Designing a minibinder against a flavin oxidoreductase

The target is a flavin oxidoreductase from Bacillales.

Target sequence: MVDDKSFRDVLGRWVTGVAVITTVWKDQVHGMTDNAVMSVSLKPPLILISIDEKASMLAKVRAANNFAVSILSSEQKALSQHFAGQRQSKETVDFDGFMGWPVIKNALAYIACKVHDARQAGDHVLFLGEVEHLWARSGRPLIFYQGRYHALQDMEDKK

Starting binder sequence: GKEYYESDAELLHSFLKYEKKLKTNIAAKYFLQSLFKAYKKFDKNSKEGKILFKIIMKVIKKYPDAGKEIYKKLKKARKEQ

This is the structural model for those sequences.
């Protein structure tokens, strides 16, 4: 009925930021690029992330029962590409600590979560994360639109 | 840029609560990094600096391998203050 290309093309009109989801499993940090992050609730404070059922991160988030979201700055395109195309990396990534959660160093914002619930939704699992800690700084976000990375531009460039 | 911690007391309370949940060397490693960044914001003789120092040393004692790097940095920071 709806083909994958049409689905991705139409949904690509919905601009997003870019995040890296991190967790610790068996004494190792694991990360995955994800742009399917959504605010859900204020009371309790909940966010939602979507993880492909084929992703190795799925089992790790289930087992750890926690995760962090690092919202990437405009300067972190290479980190996004790294965690999007390579689940198993031998490269040393410079992680930082946020209340015992591993996070991406120099990111724009951190959201540290415990898993509140998880639900299969077609070929993805939706995790509701109850937010335990937050942090943000000023800066410009990494933007994702129609399958490509972009920089934020102010609308007042032309008067 | 604004930080989302509401007060110094609430931040310290969060550190104390999380310390009791530590179970692994790798979590302790990342927790110590967070603690040390907070520690550097305060004078070592302030109430906050003294509380943070005590938490850091408690974690290092329990997880010495995780704490080796932070212990060196802590000693250096205290001499320079």
């Amino acid at each position: 009925m709806v083909d994958d290309k049409s689905f991705r093309d139409v949904l690509g009109r919905w601009v997003t930021g870019v995040a890296v989801i991190t967790t610790v499993w068996k004494d190792q940090v694991h990360g995955m690029t994800d742009n399917a992050v959504m605010s859900v609730s204020l009371k309790p404070p909940l966010i939602l992330i979507s993880i492909d059922e084929k992703a190795s991160m799925l089992a790790k988030v289930r087992a750890a029962n926690n995760f962090a979201v690092s919202i990437l700055s405009s300067e972190q395109k290479a980190l996004s590409q790294h965690f999007a195309g390579q689940r198993q990396s031998k490269e040393t990534v410079d992680f930082d600590g946020f209340m015992g959660w591993p996070v991406i160093k120099n990111a724009l914002a951190y959201i540290a979560c415990k898993v509140h619930d998880a639900r299969q939704a077609g070929d993805h699992v939706l995790f509701l994360g109850e937010v335990e800690h937050l942090w943000a700084r000023s800066g410009r976000p990494l933007i994702f639109y129609q399958g490509r990375y972009h920089a934020l531009q102010d609308m007042e460039d032309k008067k | 840029g604004k930080e989302y911690y509401e007060s110094d007391a609430e931040l310290l309370h969060s550190f104390l609560k999380y310390e009791k949940k530590l179970k692994t060397n790798i979590a302790a490693k990342y927790f110590l990094q967070s603690l040390f960044k907070a520690y550097k914001k305060f004078d070592k003789n302030s109430k906050e600096g003294k509380i943070l120092f005590k938490i850091i040393m408690k974690v290092i004692k329990k997880y010495p391998d995780a704490g080796k790097e932070i212990y060196k940095k802590l000693k250096k920071a205290r001499k320079e203050q």

All structures and outcomes here are computed predictions, and none has been tested by experiment.

Would the binder hold the target more firmly with K to G at position 2?

Result: Yes, it is predicted to hold more firmly. In the binder's opening loop, K2 only grazes target A136 and R137, and G2 grazes these and W135. The gains lie next door: binder E3 forms a backbone hydrogen bond with target A136, while binder Y4 and Y5 settle against target F98 and L134, respectively. Binder Y30 and F31 each lose a contact. Glycine's flexibility may let the loop lie along the target's strand. This variant becomes the template, the design on which further mutations are made.

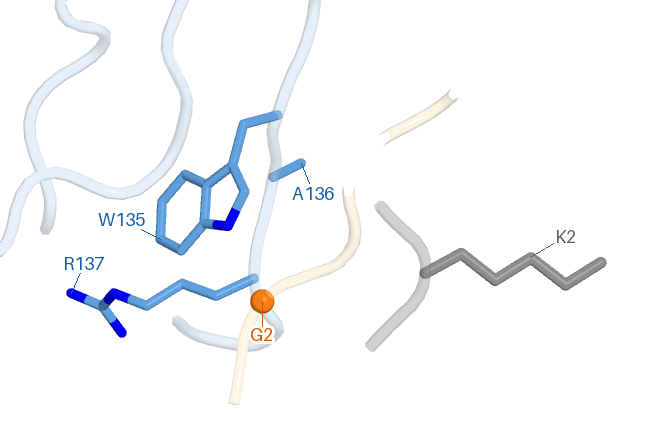
K to G at position 2 near target W135, A136 and R137, with the old side chain in gray, the new residue in orange and the target's residues in blue. Here and below, any dashes link polar atoms that lie close in one sampled model; a bond that most other predictions lack is treated as absent in the text.

Is the binder improved by Y to L at position 30?

Result: It appears not; predicted binding worsens. From the binder's second helix, Y30 spreads over target V29, F95, D96, G97 and P102. The smaller leucine keeps G97 and P102 and adds G100, but gives up the other three, which may be costly in this template. Y30 stays.

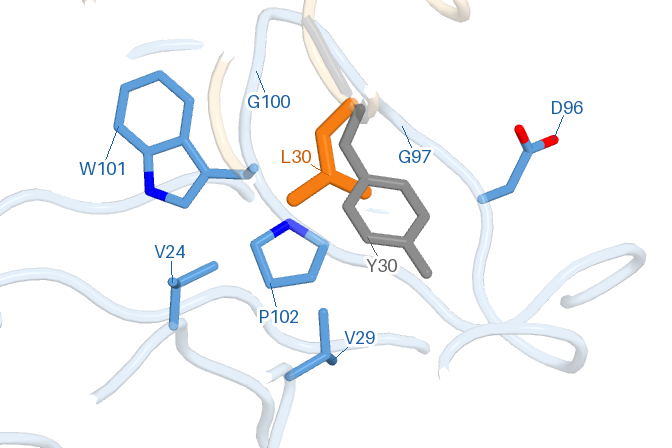
Y to L at position 30, with target V29, D96, G97, G100 and P102.

Do E to S at position 6 and S to V at position 14 together improve or worsen binding?

Result: They worsen predicted binding greatly. In the template, loop residue E6 rests against target H133 and hydrogen bonds to it, while S14 in the first helix brushes target M99 and H133. The variant cannot be placed reliably on the target, so its contacts are unknown and neither mutation can be singled out. Both are dropped.

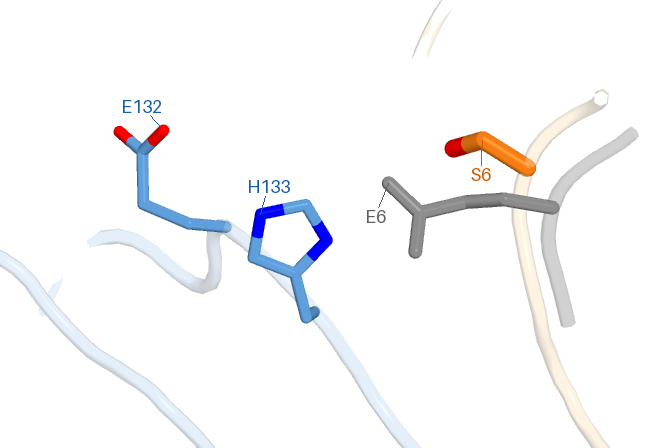
E to S at position 6, with target E132 and H133.

Would Q to K at position 33 give the binder a firmer hold?

Result: Yes, a firmer hold is predicted. Q33, in the second helix, hydrogen bonds to the backbone of target G97. K33 instead forms a salt bridge with target D94, hydrogen bonds to the backbone of F95 and lies against D96. A long, positive side chain seems well suited to this acidic stretch, and a few contacts come and go elsewhere. This variant is the new template.

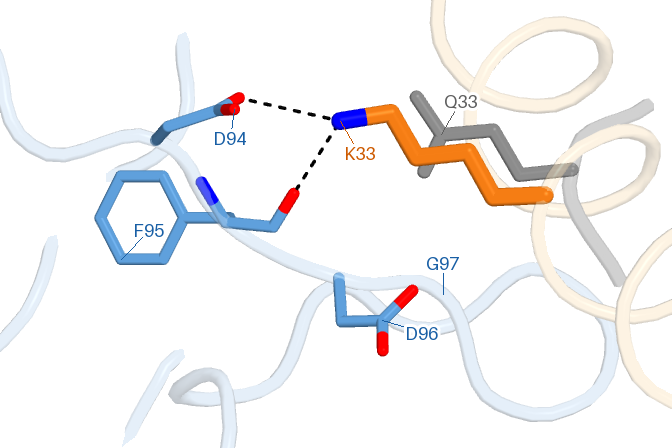
Q to K at position 33, with target D94, F95, D96 and G97.

Does the binder benefit from Y to I at position 5?

Result: It appears not; predicted binding hardly changes. Binder Y5 lies against target L134, W135 and A136, whereas I5 makes no lasting contact. The backbone bond from binder E3 and the contact of binder Y4 with target F98 also disappear. The contacts do not explain why these losses cost so little. The template keeps Y5.

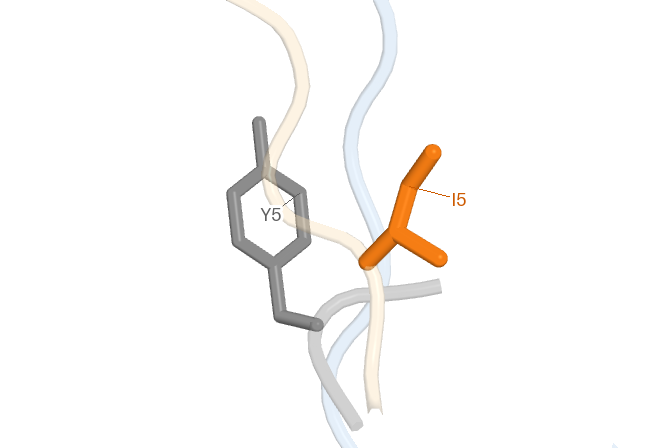
Y to I at position 5, with the old binder laid onto the new pose and no target residue close enough to draw.

Is binding improved or worsened by E to Y at position 3 together with Y to E at position 18?

Result: It is predicted to improve. Binder Y3 keeps the backbone bond to target A136. In the first helix, Y18 lies on target M99, G100 and W101, while E18 lies on W101 and H133 and hydrogen bonds to H133. E18 comes close to the like charge of target E132, but binder K17 now forms a salt bridge with E132, which may offset the repulsion. This variant cannot divide the credit between the mutations, and both enter the template.

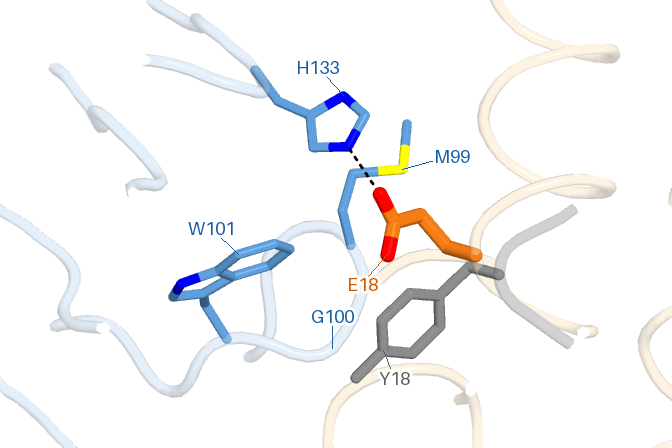
Y to E at position 18, with target M99, G100, W101 and H133.

Would the binder grip more firmly with E to V at position 18?

Result: No, less firmly, according to the prediction. Valine removes the negative charge near target E132, but it touches only M99. The contacts with target W101 and H133 go, as does the salt bridge from binder K17. These interactions seem to be worth more than relief from the repulsion, and E18 stays.

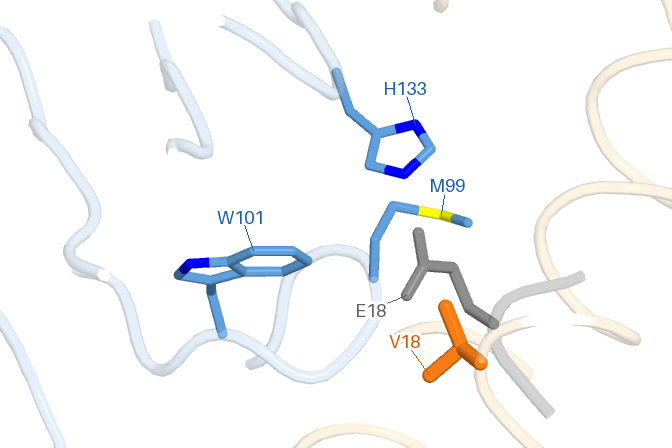
E to V at position 18, with target M99, W101 and H133.

Is the binder improved by G to S at position 1 together with Y to L at position 30?

Result: It appears so; predicted binding strengthens. Binder G1 skims target R137 and S138, and S1 has no stable contact. L30 again trades tyrosine's broad coverage for target G97, G100 and P102. That mutation hurt on its own in an earlier template, so the difference could come from S1 or from the changes since made at positions 3, 18 and 33. The contacts do not settle it. Both mutations are carried forward.

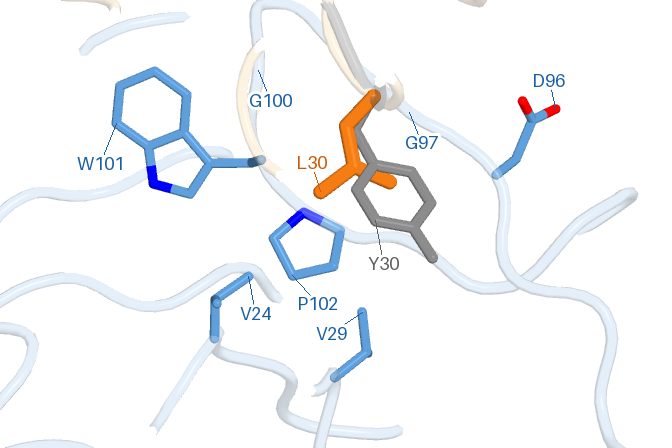
Y to L at position 30, with target V29, D96, G97, G100 and P102.

Do E to Y at position 18 and K to N at position 41 help or harm binding?

Result: They harm predicted binding severely. Binder Y18 lies on target M99 and G100, giving up glutamate's contact with W101 and hydrogen bond to H133, and the salt bridge from binder K17 is lost. Position 41, in the second helix, has no lasting contact with either side chain. The losses resemble those with valine and point toward position 18, though a cost from N41 cannot be excluded. Neither mutation is kept.

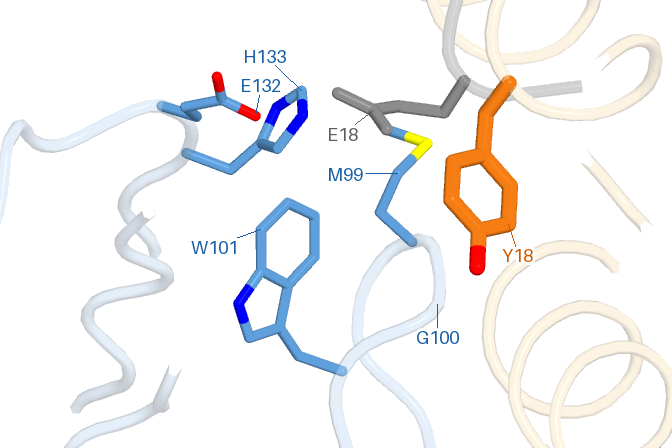
E to Y at position 18, with target M99, G100, W101, E132 and H133.

Would S to N at position 1 tighten the binder's hold?

Result: No, it is predicted to hold about as firmly as before. S1 has no stable contact, and N1 only brushes target W135 and R137. The tip of the binder probably engages too little for this swap to matter. S1 remains.

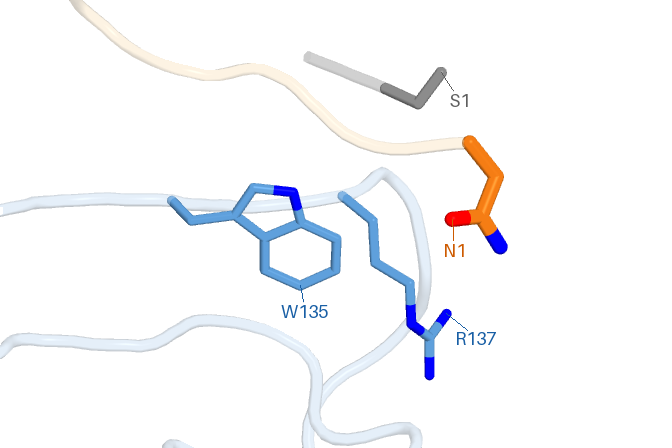
S to N at position 1, with the old binder laid onto the new pose beside target W135 and R137.

Is Y to N at position 3 an improvement?

Result: It appears not; modelled binding weakens. Binder Y3 rests against target A136, while the smaller, polar N3 just grazes F98, L134 and W135. The loop rearranges, with binder G2 forming a backbone bond to A136 and binder Y4 reaching L134 and A136. Binder S14 also leaves target M99. The new arrangement seems less favorable, and Y3 stays.

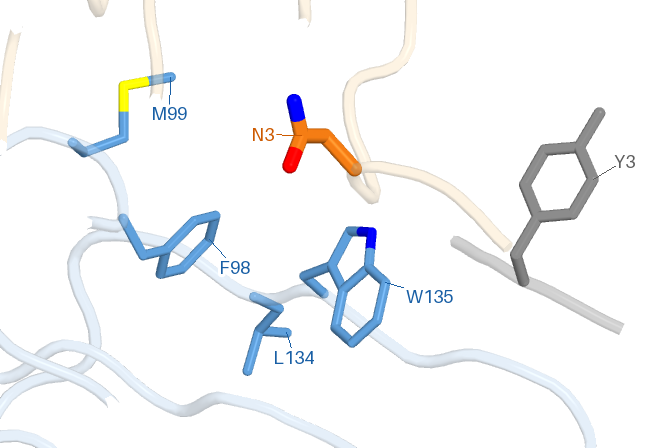
Y to N at position 3, with the old binder laid onto the new pose beside target F98, M99, L134 and W135.

Does Y to M at position 3 improve or worsen binding?

Result: It worsens binding in the prediction. Binder M3 leaves target A136 to lie on F98 and M99, and the same changes follow at binder G2, Y4 and S14. Since a polar and a hydrophobic replacement behave alike, tyrosine may matter for how it seats the loop. The template is unchanged.

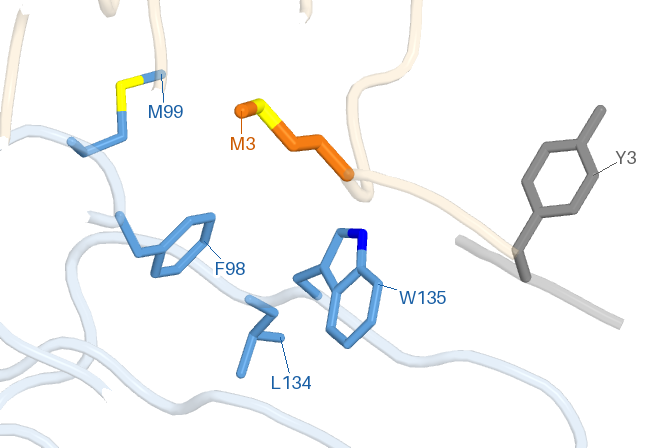
Y to M at position 3, with the old binder laid onto the new pose beside target F98, M99, L134 and W135.

Would the binder hold on more firmly with E to M at position 18?

Result: No, it is predicted to hold far less firmly. Methionine still touches target W101, but the hydrogen bond to H133 and the salt bridge from binder K17 vanish. Binder E6 picks up a hydrogen bond to H133, apparently without compensating. Every replacement of E18 loses the same two polar interactions, which suggests that hydrophobic contact cannot stand in for them. E18 is retained.

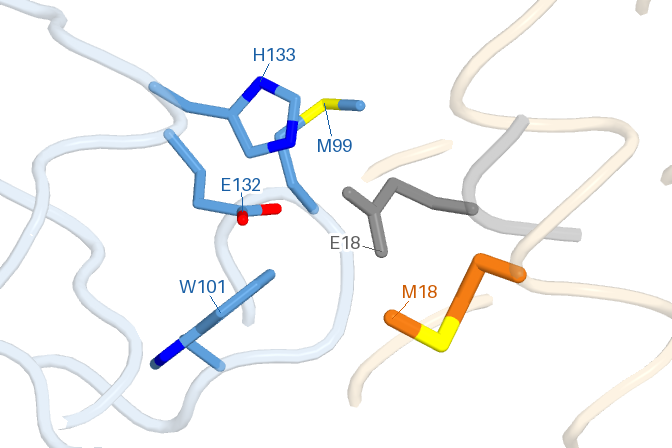
E to M at position 18, with target M99, W101, E132 and H133.

Is the binder improved by A to V at position 27?

Result: It appears so; computed binding is stronger. In the second helix, A27 scarcely reaches target G100. The larger V27 sits against target V24, taking over that contact from binder I26. Valine's extra methyl groups probably make a snugger fit with this hydrophobic strand residue. This variant becomes the template.

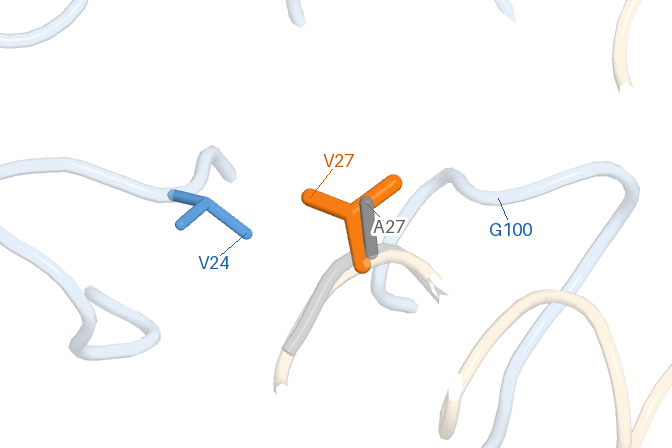
A to V at position 27, with target V24 and G100.

Does F to L at position 15 strengthen or weaken binding?

Result: It weakens predicted binding. Both side chains sit against target M99 from the first helix. Binder S14 loses its contact with M99, although binder S34 gains hydrogen bonds to the backbone of target G97 and F98. Leucine may cover the methionine less well than a flat aromatic ring does. F15 stays.

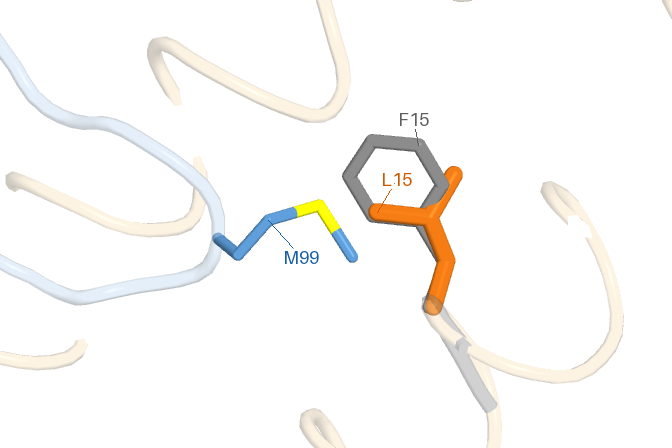
F to L at position 15, with target M99.

Would F to W at position 15 give a firmer grip?

Result: No, the predicted grip is looser. Binder W15 still touches target M99, but the opening loop shifts. The backbone bond to target A136 passes from binder Y3 to G2, and Y3 moves onto target F98 and M99. Binder Y4 and Y5 lose target F98 and L134, respectively. With both a smaller and a larger side chain faring worse, phenylalanine seems to fit the space best, and it is kept.

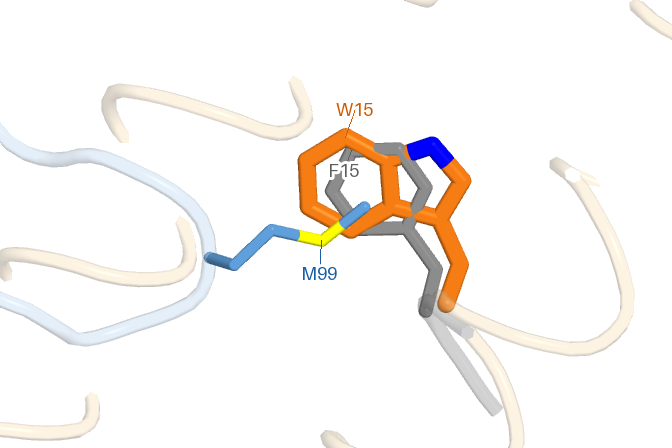
F to W at position 15, with target M99.

Does the binder gain from S to R at position 34?

Result: It appears not; predicted binding worsens sharply. In the second helix, S34 fits against target F98 and hydrogen bonds to the backbone of M99. R34 instead forms a salt bridge with target D96 and bonds to the backbone of G97, and the whole binder shifts. Binder E18 moves onto target F98 and M99, while binder Y4 loses F98 and W135, and Y5 loses L134. Arginine is probably too bulky for this close approach, despite its new salt bridge. The mutation is dropped.

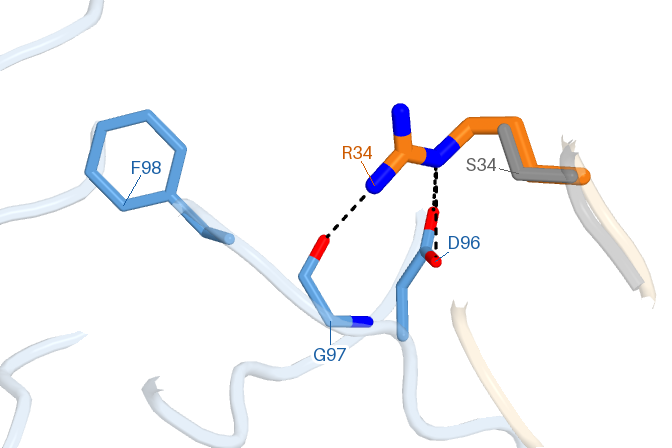
S to R at position 34, with the old binder laid onto the new pose beside target D96, G97 and F98.

The best design overall is the variant that adds V27. It differs from the start at S1, G2, Y3, E18, V27, L30 and K33, and it is predicted to bind far better, with a confidently modelled interface.

Final binder sequence: SGYYYESDAELLHSFLKEEKKLKTNIVAKLFLKSLFKAYKKFDKNSKEGKILFKIIMKVIKKYPDAGKEIYKKLKKARKEQ

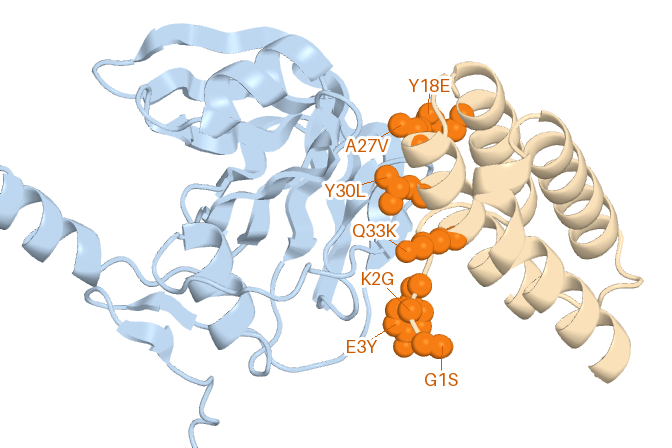
The final complex, with the target in pale blue, the binder in pale orange and the side chains that differ from the start as orange spheres.

The predictions favor a binder that closely surrounds target F98 and M99, with phenylalanine at binder position 15 and a small serine at 34, supported by Y4, S14 and F31. Beside that patch, they favor positive side chains toward the target's aspartates, with binder K33 facing D94 and K37 facing D96. They also favor valine at binder position 27 against target V24. Binder L30 covers target G97, G100 and P102, though its merit over tyrosine depends on the accompanying mutations.

Near target E132 and H133, the predictions favor polar partners: glutamate at binder position 18, with K17 alongside. Along target L134 to A136, they favor glycine at binder position 2 and tyrosine at 3, while the swaps tried alone at positions 1 and 5 matter little. They disfavor hydrophobic replacements at binder position 18, leucine or tryptophan at 15, asparagine or methionine at 3, the pairing of S6 with V14, and a bulky arginine at 34.